How does a small protein grip a surface where greasy side chains lie among positively charged lysines? It has to cover the nonpolar patches while leaving the charged and polar groups with suitable partners or access to water. That is the problem posed by this site on a winged helix-turn-helix transcriptional regulator from Bacteroidota.

The target sequence is: MSEKRSECPISQCLEIWGDKWSLLIIRDLSLNKMCTYGDFLKSEEKIATNILASRLKKLSENGIIEKLPNPQNKLKSFYRLTEKGTDLQPILTKMLLWADKYLEHNKKELVKKIRSMGN

The starting design, a 90-residue minibinder, is: SEQARRAARALIRVRKAYEKYKESGSEEDKNAYLNAVENFLDLFMDYYGEEEGLSPKEKKEMRSELMVNFEMLPEEQLEELFEELERRLQ

Predicted starting complex, target first:
Amino acid sequence: MSEKRSECPISQCLEIWGDKWSLLIIRDLSLNKMCTYGDFLKSEEKIATNILASRLKKLSENGIIEKLPNPQNKLKSFYRLTEKGTDLQPILTKMLLWADKYLEHNKKELVKKIRSMGN
Amino acid sequence: SEQARRAARALIRVRKAYEKYKESGSEEDKNAYLNAVENFLDLFMDYYGEEEGLSPKEKKEMRSELMVNFEMLPEEQLEELFEELERRLQ
Repeated sequence: MSEKRSECPISQCLEIWGDKWSLLIIRDLSLNKMCTYGDFLKSEEKIATNILASRLKKLSENGIIEKLPNPQNKLKSFYRLTEKGTDLQPILTKMLLWADKYLEHNKKELVKKIRSMGN
Repeated sequence: SEQARRAARALIRVRKAYEKYKESGSEEDKNAYLNAVENFLDLFMDYYGEEEGLSPKEKKEMRSELMVNFEMLPEEQLEELFEELERRLQ
């Protein structure tokens, strides 16, 4: 145990999914049941391919997302949240509600996203 | 085509490097495998991109997706990927 950097569970969570790109990937998968690799690249935040590849690897290795076969093209895959990954959705909802309360930005977009996640 | 033959030869080297890495588990063999994959993907995207009429952006995106697959797929699914690539390079 002398080599542990932190025993704080929140710190351990941040090591897995606590960067902006990981959270945005989880957001996209929460809004859509499945995403292709290309779907992630089309997000408004315009994630670079090297970052996307790195984050998909980390999230998959930690059981947050899974790859599914694409019967239309075996060179490509779909991604979706695992059950472990879907348990992160309430955290994203709280982030959205915090932002709606404290950040002066497009509330119509926030409301749409809240309703979409509830469906 | 000559592009397809070059890519096919590079894929054979990827298979050989994978089998060596699978046997040894060493970091050196893992790096050799991933380097062989990088070389193969450069050749394959030249061939496949022309075949499918892919834009430079589409080539980069597909190359990136395939790289993730070579790094991450378990052996059974990786074998399916090898077989599919071999079919496309015939």

All structures here are predictions, and every effect on binding is computed from them rather than measured.

The site spans target helices carrying Y37, L41, T49, A53 and K57, a strand carrying K67, and a loop carrying K74, L75 and K76. The binder faces it mainly with helices 3 and 4. Each mutant is made from the best design so far and compared with it, and every swap is in the binder.

What does S64→T + V68→T do in helix 3? Binder S64 hydrogen-bonds to target Y37 and rests against Y37 and T49, while binder V68 touches target A53. Predicted affinity is higher, and both swaps are kept. T64 retains only the T49 contact, but binder K60 and E61 now reach T49 too. T68 stays on A53 and hydrogen-bonds to target K67. Threonine adds a hydroxyl to a valine-like shape, which may suit this partly polar spot, though neither swap can be credited alone.

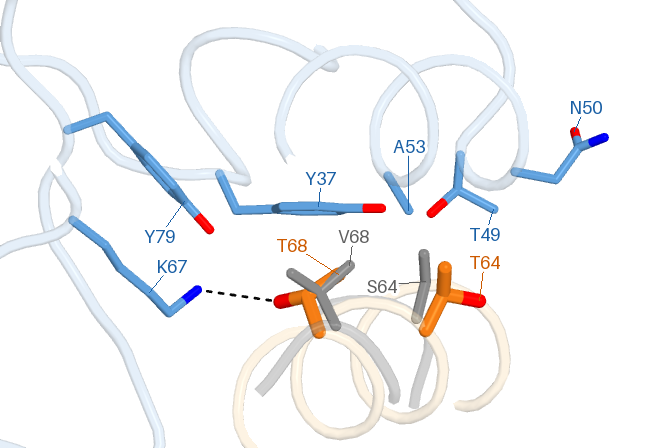
S64→T + V68→T beside target Y37, T49, A53 and K67, with old side chains gray, new ones orange and target residues blue. Only one of the repeated predictions is pictured each time, with dashes for its possible hydrogen bonds; a bond that most other predictions lack is treated as absent in the text.

How does T68→L fare, replacing the threonine that touches target A53 and bonds to K67? The modelled interface deteriorates sharply. Leucine reaches target Y37 as well as A53 but cannot make the hydrogen bond, and binder K60 and N69 lose their packing on target T49 and K67. The extra bulk probably shifts helix 3.

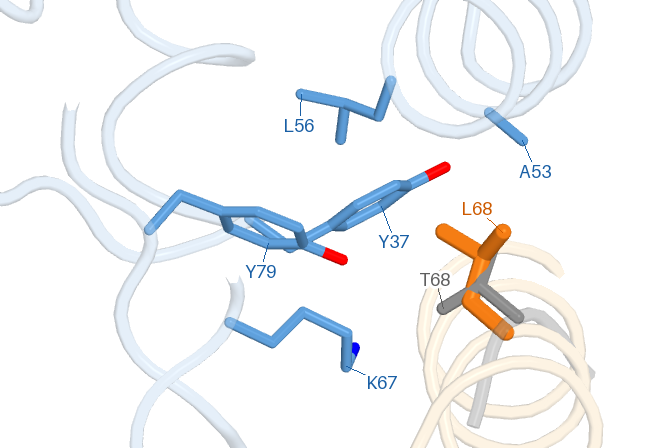
T68→L with target Y37, A53, L56 and K67.

What happens with E84→L in helix 4, where the glutamate lies against target K74? Computed binding goes down. Leucine touches both K74 and L75 of the target, while binder R88 leaves L75. A negative charge beside the lysine is likely worth more than added nonpolar contact.

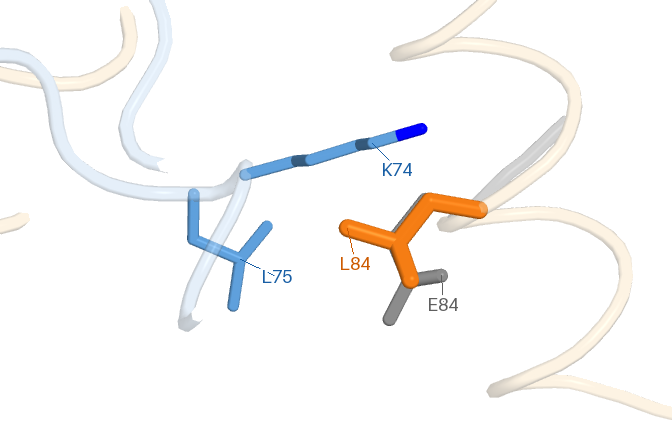
E84→L with target K74 and L75.

What is the effect of E61→D + E71→Y in helix 3? Binder E61 rests on target L41 and T49, and E71 forms a salt bridge with target K57. The mutant underperforms badly in silico, with no reliable placement on the target. Aspartate has less reach and tyrosine is bulky and uncharged, so either could be responsible.

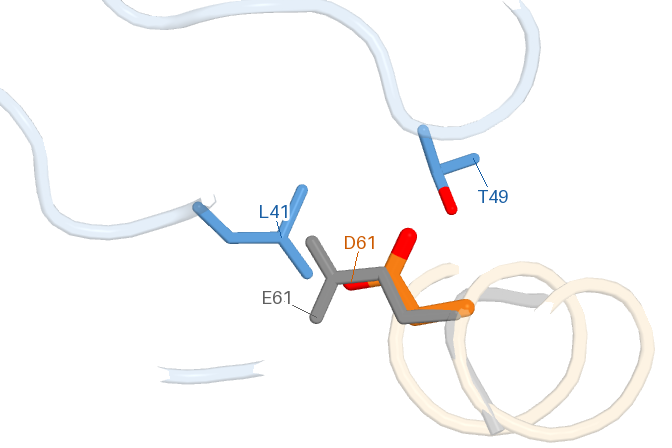
E61→D with target L41 and T49.

Where does T64→S + M67→S + T68→V lead? Binder T64 touches target T49, M67 has no steady partner, and T68 meets target A53 and K67. The modelled interaction gets weaker. S64 regains its hydrogen bond to target Y37 and V68 touches Y37 and A53, but the bond to K67 goes, as do the contacts of binder K60 and E61 with T49. S67 makes no steady contact. Since this largely undoes the first mutant, it supports the threonine pair.

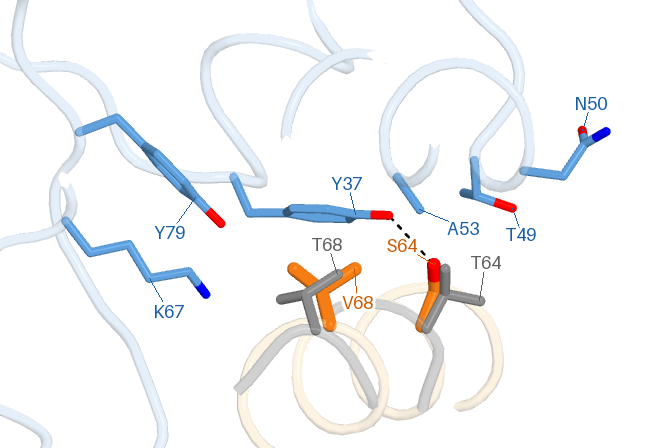
T68→V + T64→S with target Y37, T49, A53 and K67.

Does D46→E matter, at a helix 2 position with no steady target contact? Predicted affinity is about the same, and the swap is not kept. Glutamate preserves the charge and also stays clear of the target.

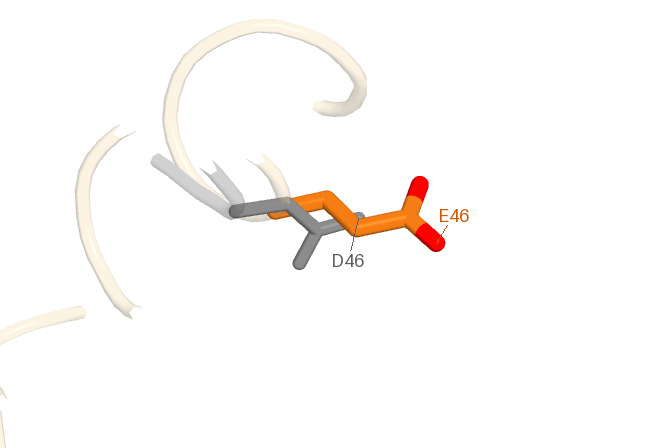
D46→E, with no target residue near enough to draw.

What follows from S1→D + T68→H + R88→K? Binder S1 has no steady partner, T68 meets target A53 and K67, and R88 in helix 4 lies on target L75. Computed binding drops steeply, and no trustworthy complex emerges. A histidine ring crowding position 68 would fit the leucine result, but the other swaps may contribute.

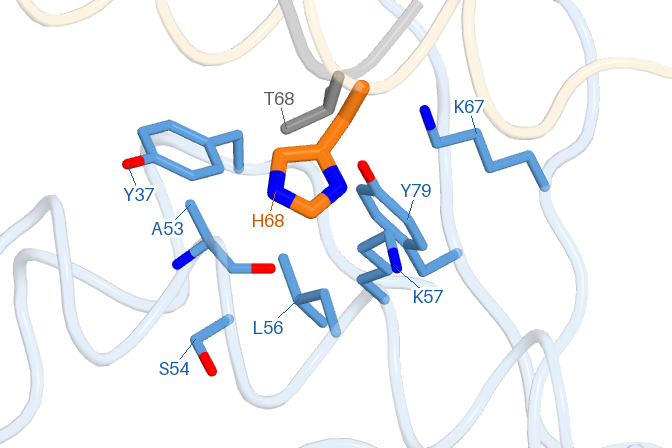
T68→H with target Y37, A53, K57 and K67.

What comes of Y48→F, removing the hydroxyl from a helix 2 tyrosine that touches target L75? The modelled interface is neither better nor worse, so tyrosine stays. Phenylalanine only grazes L75, suggesting that this contact contributes little.

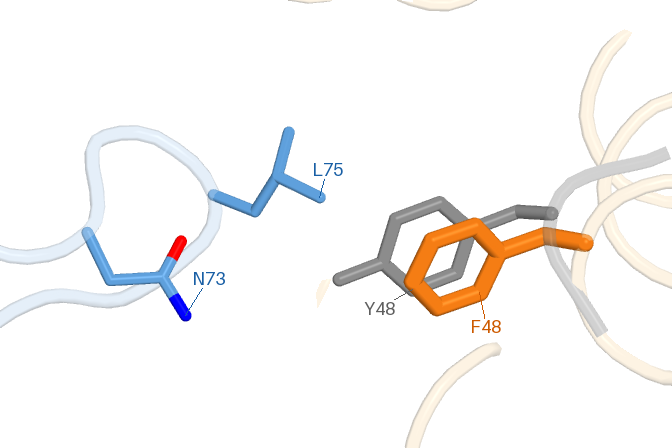
Y48→F with target N73 and L75.

How about I12→K + L78→V, in helices 1 and 4, where neither residue steadily touches the target? The mutant performs much as before in silico and is set aside. Both new residues remain off the interface, and a new contact between binder E84 and target L75 brings no evident benefit.

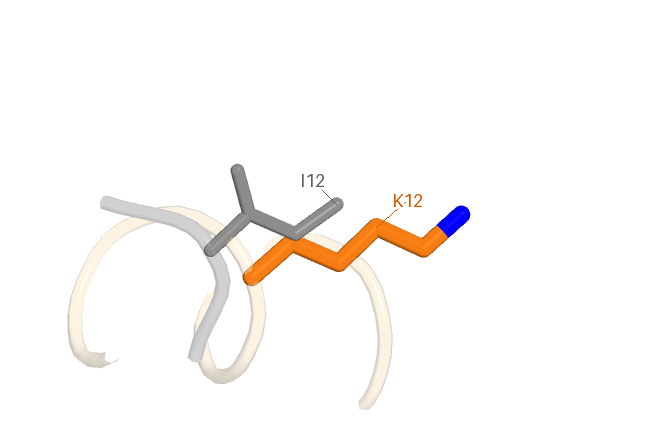
I12→K, with no target residue close enough to show.

What does E71→N do, given the glutamate's salt bridge to target K57? Computed binding holds roughly level, and glutamate is retained. Asparagine still rests against K57, so the charge pair seems dispensable. Its loss alone is therefore unlikely to explain the E61→D + E71→Y result.

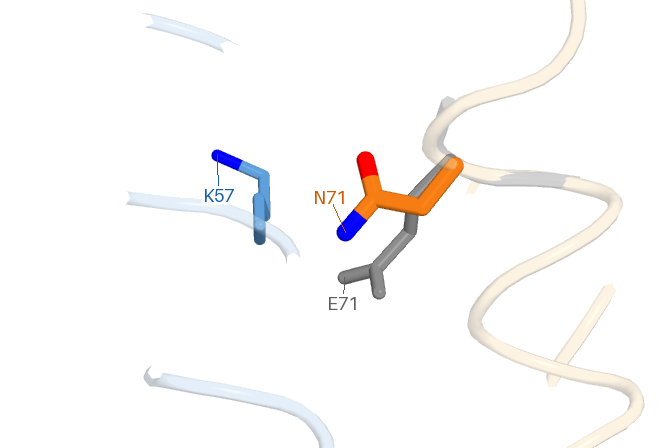
E71→N with target K57.

How does the binder respond to Y48→H + K60→S + E65→I? Binder Y48 touches target L75 and K60 touches target T49, while E65 lies against target Y37 and K76 and forms a salt bridge with that lysine. Predicted affinity is far lower, and the binder finds no dependable position. Replacing the well-connected E65 with an uncharged, branched residue is a plausible cause, although it is not tested alone.

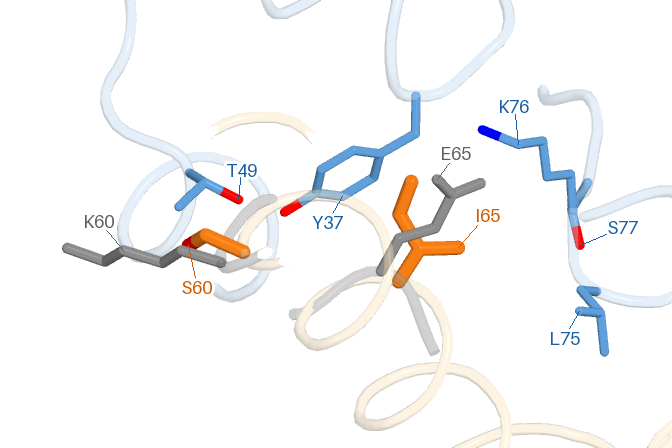
E65→I + K60→S, laid onto the earlier design's pose, with target Y37, T49 and K76.

What changes with F44→M + L85→F? Binder F44 in helix 2 just brushes target L75, and L85 in helix 4 sits against it. The modelled interaction is about as strong as before, and neither swap is kept. F85 still covers L75, but M44 has no steady contact, and binder Y48 and M62 come away from it. The larger ring may simply make up for those losses.

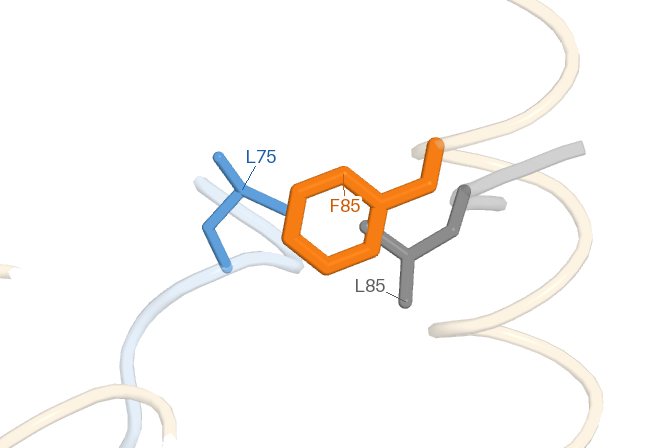
L85→F with target L75.

What results from M62→E + L66→I + L78→V? Binder M62 and L66 in helix 3 both touch target L75, while L78 has no steady partner. The modelled interface improves, and all three swaps carry forward. E62 forms a salt bridge with target K76, I66 stays on L75, and V78 remains off the interface. The new charge pair is the likeliest reason, though it is not isolated.

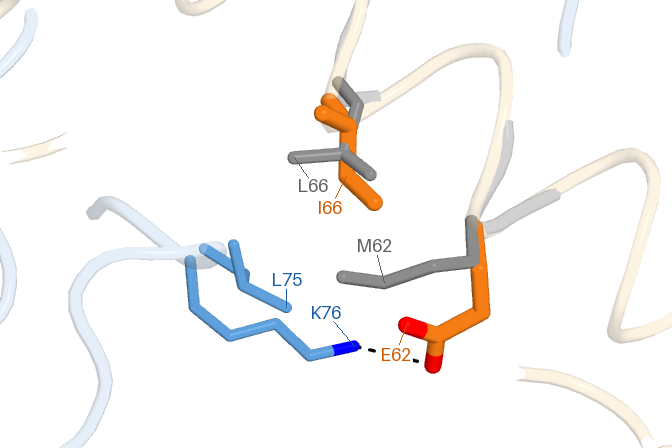
M62→E + L66→I with target L75 and K76.

How does T68→L behave in this new background, where the threonine still meets target A53 and K67? It underperforms by a wide margin in silico. Leucine touches target Y37, A53 and L56, but the K67 bond disappears and binder K60 and T64 leave target T49. Again, local packing seems to come at the expense of how the helix sits.

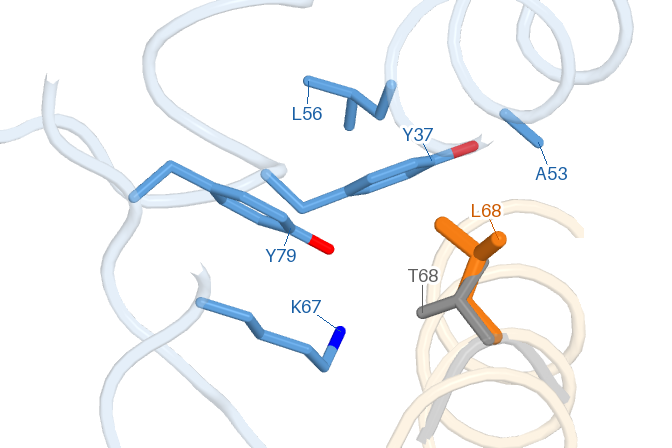
T68→L with target Y37, A53, L56 and K67.

What about E62→D + T68→Q + R88→W? Binder E62 pairs with target K76, T68 meets target A53 and K67, and R88 rests on target L75. The modelled interaction gets much weaker. D62 keeps its salt bridge, Q68 bonds to the A53 backbone in place of K67, and W88 hardly reaches L75. Binder K60 and E61 leave target T49, and E65 loses its bridge to K76. A longer residue at 68 is again suspect, though the blame cannot be separated.

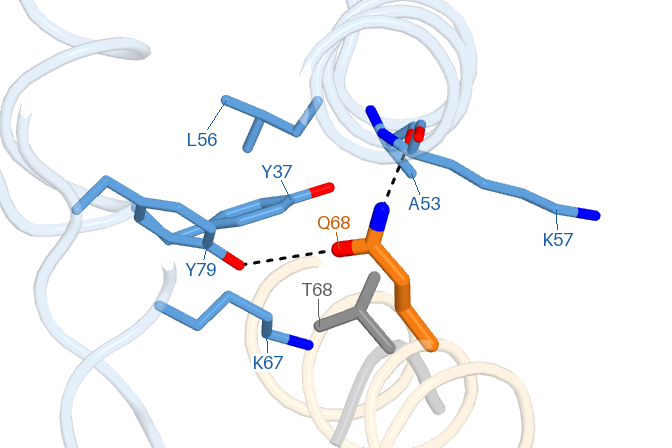
T68→Q with target Y37, A53, K57 and K67.

What is the consequence of L73→G, in the loop between helices 3 and 4, where leucine leans on target K67? Computed binding goes up, and glycine is kept. Its backbone hydrogen-bonds to K67, and binder Q77 now bonds to both the side chain and backbone of that lysine. Binder I66 leaves target L75, and T68 loses its A53 and K67 contacts, so these are not essential. Removing the side chain probably lets the loop settle closer to the target strand.

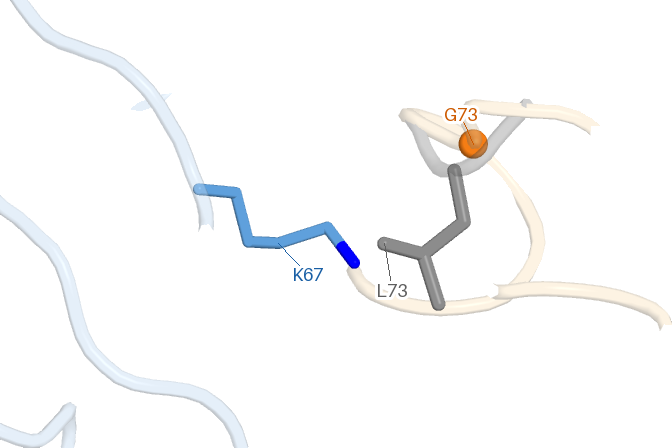
L73→G with target K67.

How does T64→S + Q77→R turn out? Binder T64 touches target T49, while Q77 in helix 4 bonds to target K67 and lies against L68 and P69. Predicted affinity is lower. R77 bonds instead to target S77 and the backbone of K74 and K76. S64 recovers the bond to target Y37, but binder K60 and E61 leave T49, and E65 loses its salt bridge. Either leaving K67 or reseating helix 3 could explain the decline.

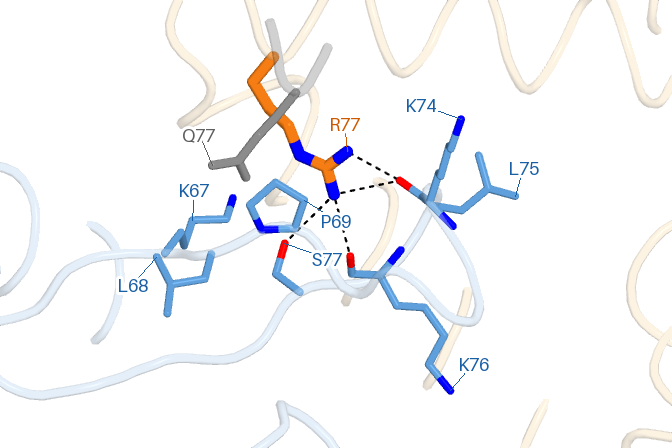
Q77→R with target K67, L68, P69, K74, K76 and S77.

What does M72→L + Q77→L + E84→K bring? Binder M72, at the end of helix 3, lies on target K57 and K67, Q77 bonds to target K67, and E84 touches target K74 and L75. The modelled interface deteriorates markedly. L72 shifts to target S60, K67 and Y79, while L77 and K84 touch only L75. Lost hydrogen bonds to K67 and a positive charge near K74 probably both hurt.

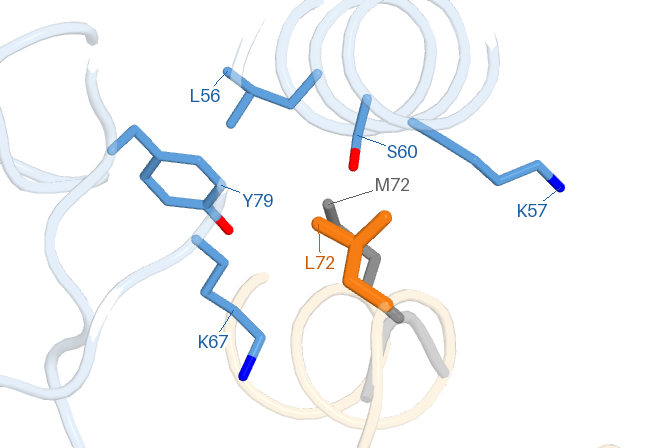
M72→L with target K57, S60, K67 and Y79.

The best design overall carries M62→E + S64→T + L66→I + V68→T + L73→G + L78→V. It far outperforms the starting design in silico, and its interface is predicted with confidence.

Its sequence is: SEQARRAARALIRVRKAYEKYKESGSEEDKNAYLNAVENFLDLFMDYYGEEEGLSPKEKKEERTEIMTNFEMGPEEQVEELFEELERRLQ

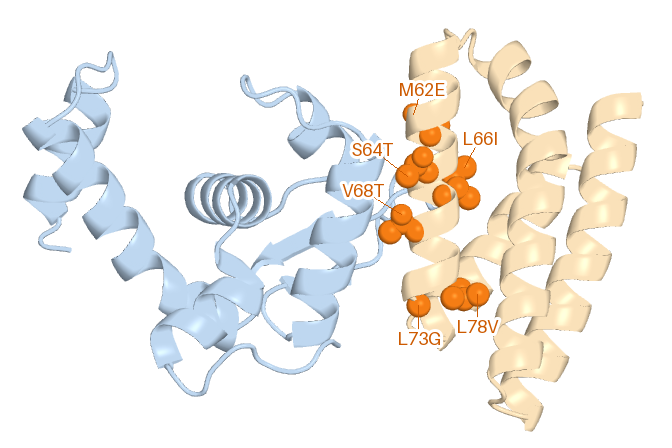
The whole final complex, with the target pale blue, the binder pale orange and side chains that differ from the start as orange spheres.

For this target, the predictions favor acidic residues beside the loop lysines, with binder E62 and E65 pairing with target K76, and E84 near K74. They favor hydrogen bonds to target K67, supplied by glycine at binder position 73 and glutamine at 77. Target L75 is covered by binder L81 and L85, with Y48, E84 and R88 around them. Helix 3 does best with threonines at 64 and 68, with binder K60, E61 and T64 against target T49, N69 bonding to the target loop, and M72 lying on target K57 and K67. The charge at 71 and the hydroxyl at 48 appear optional.

The clearest things to avoid are leucine at 68 and at 84. Mutants with several swaps also argue, less directly, against other large residues at 68, serine at 64, lysine at 84, and replacing E61, E65 or Q77. Extra nonpolar contact is not predicted to pay when it displaces helix 3 or takes a partner away from K67, K74 or K76 of the target.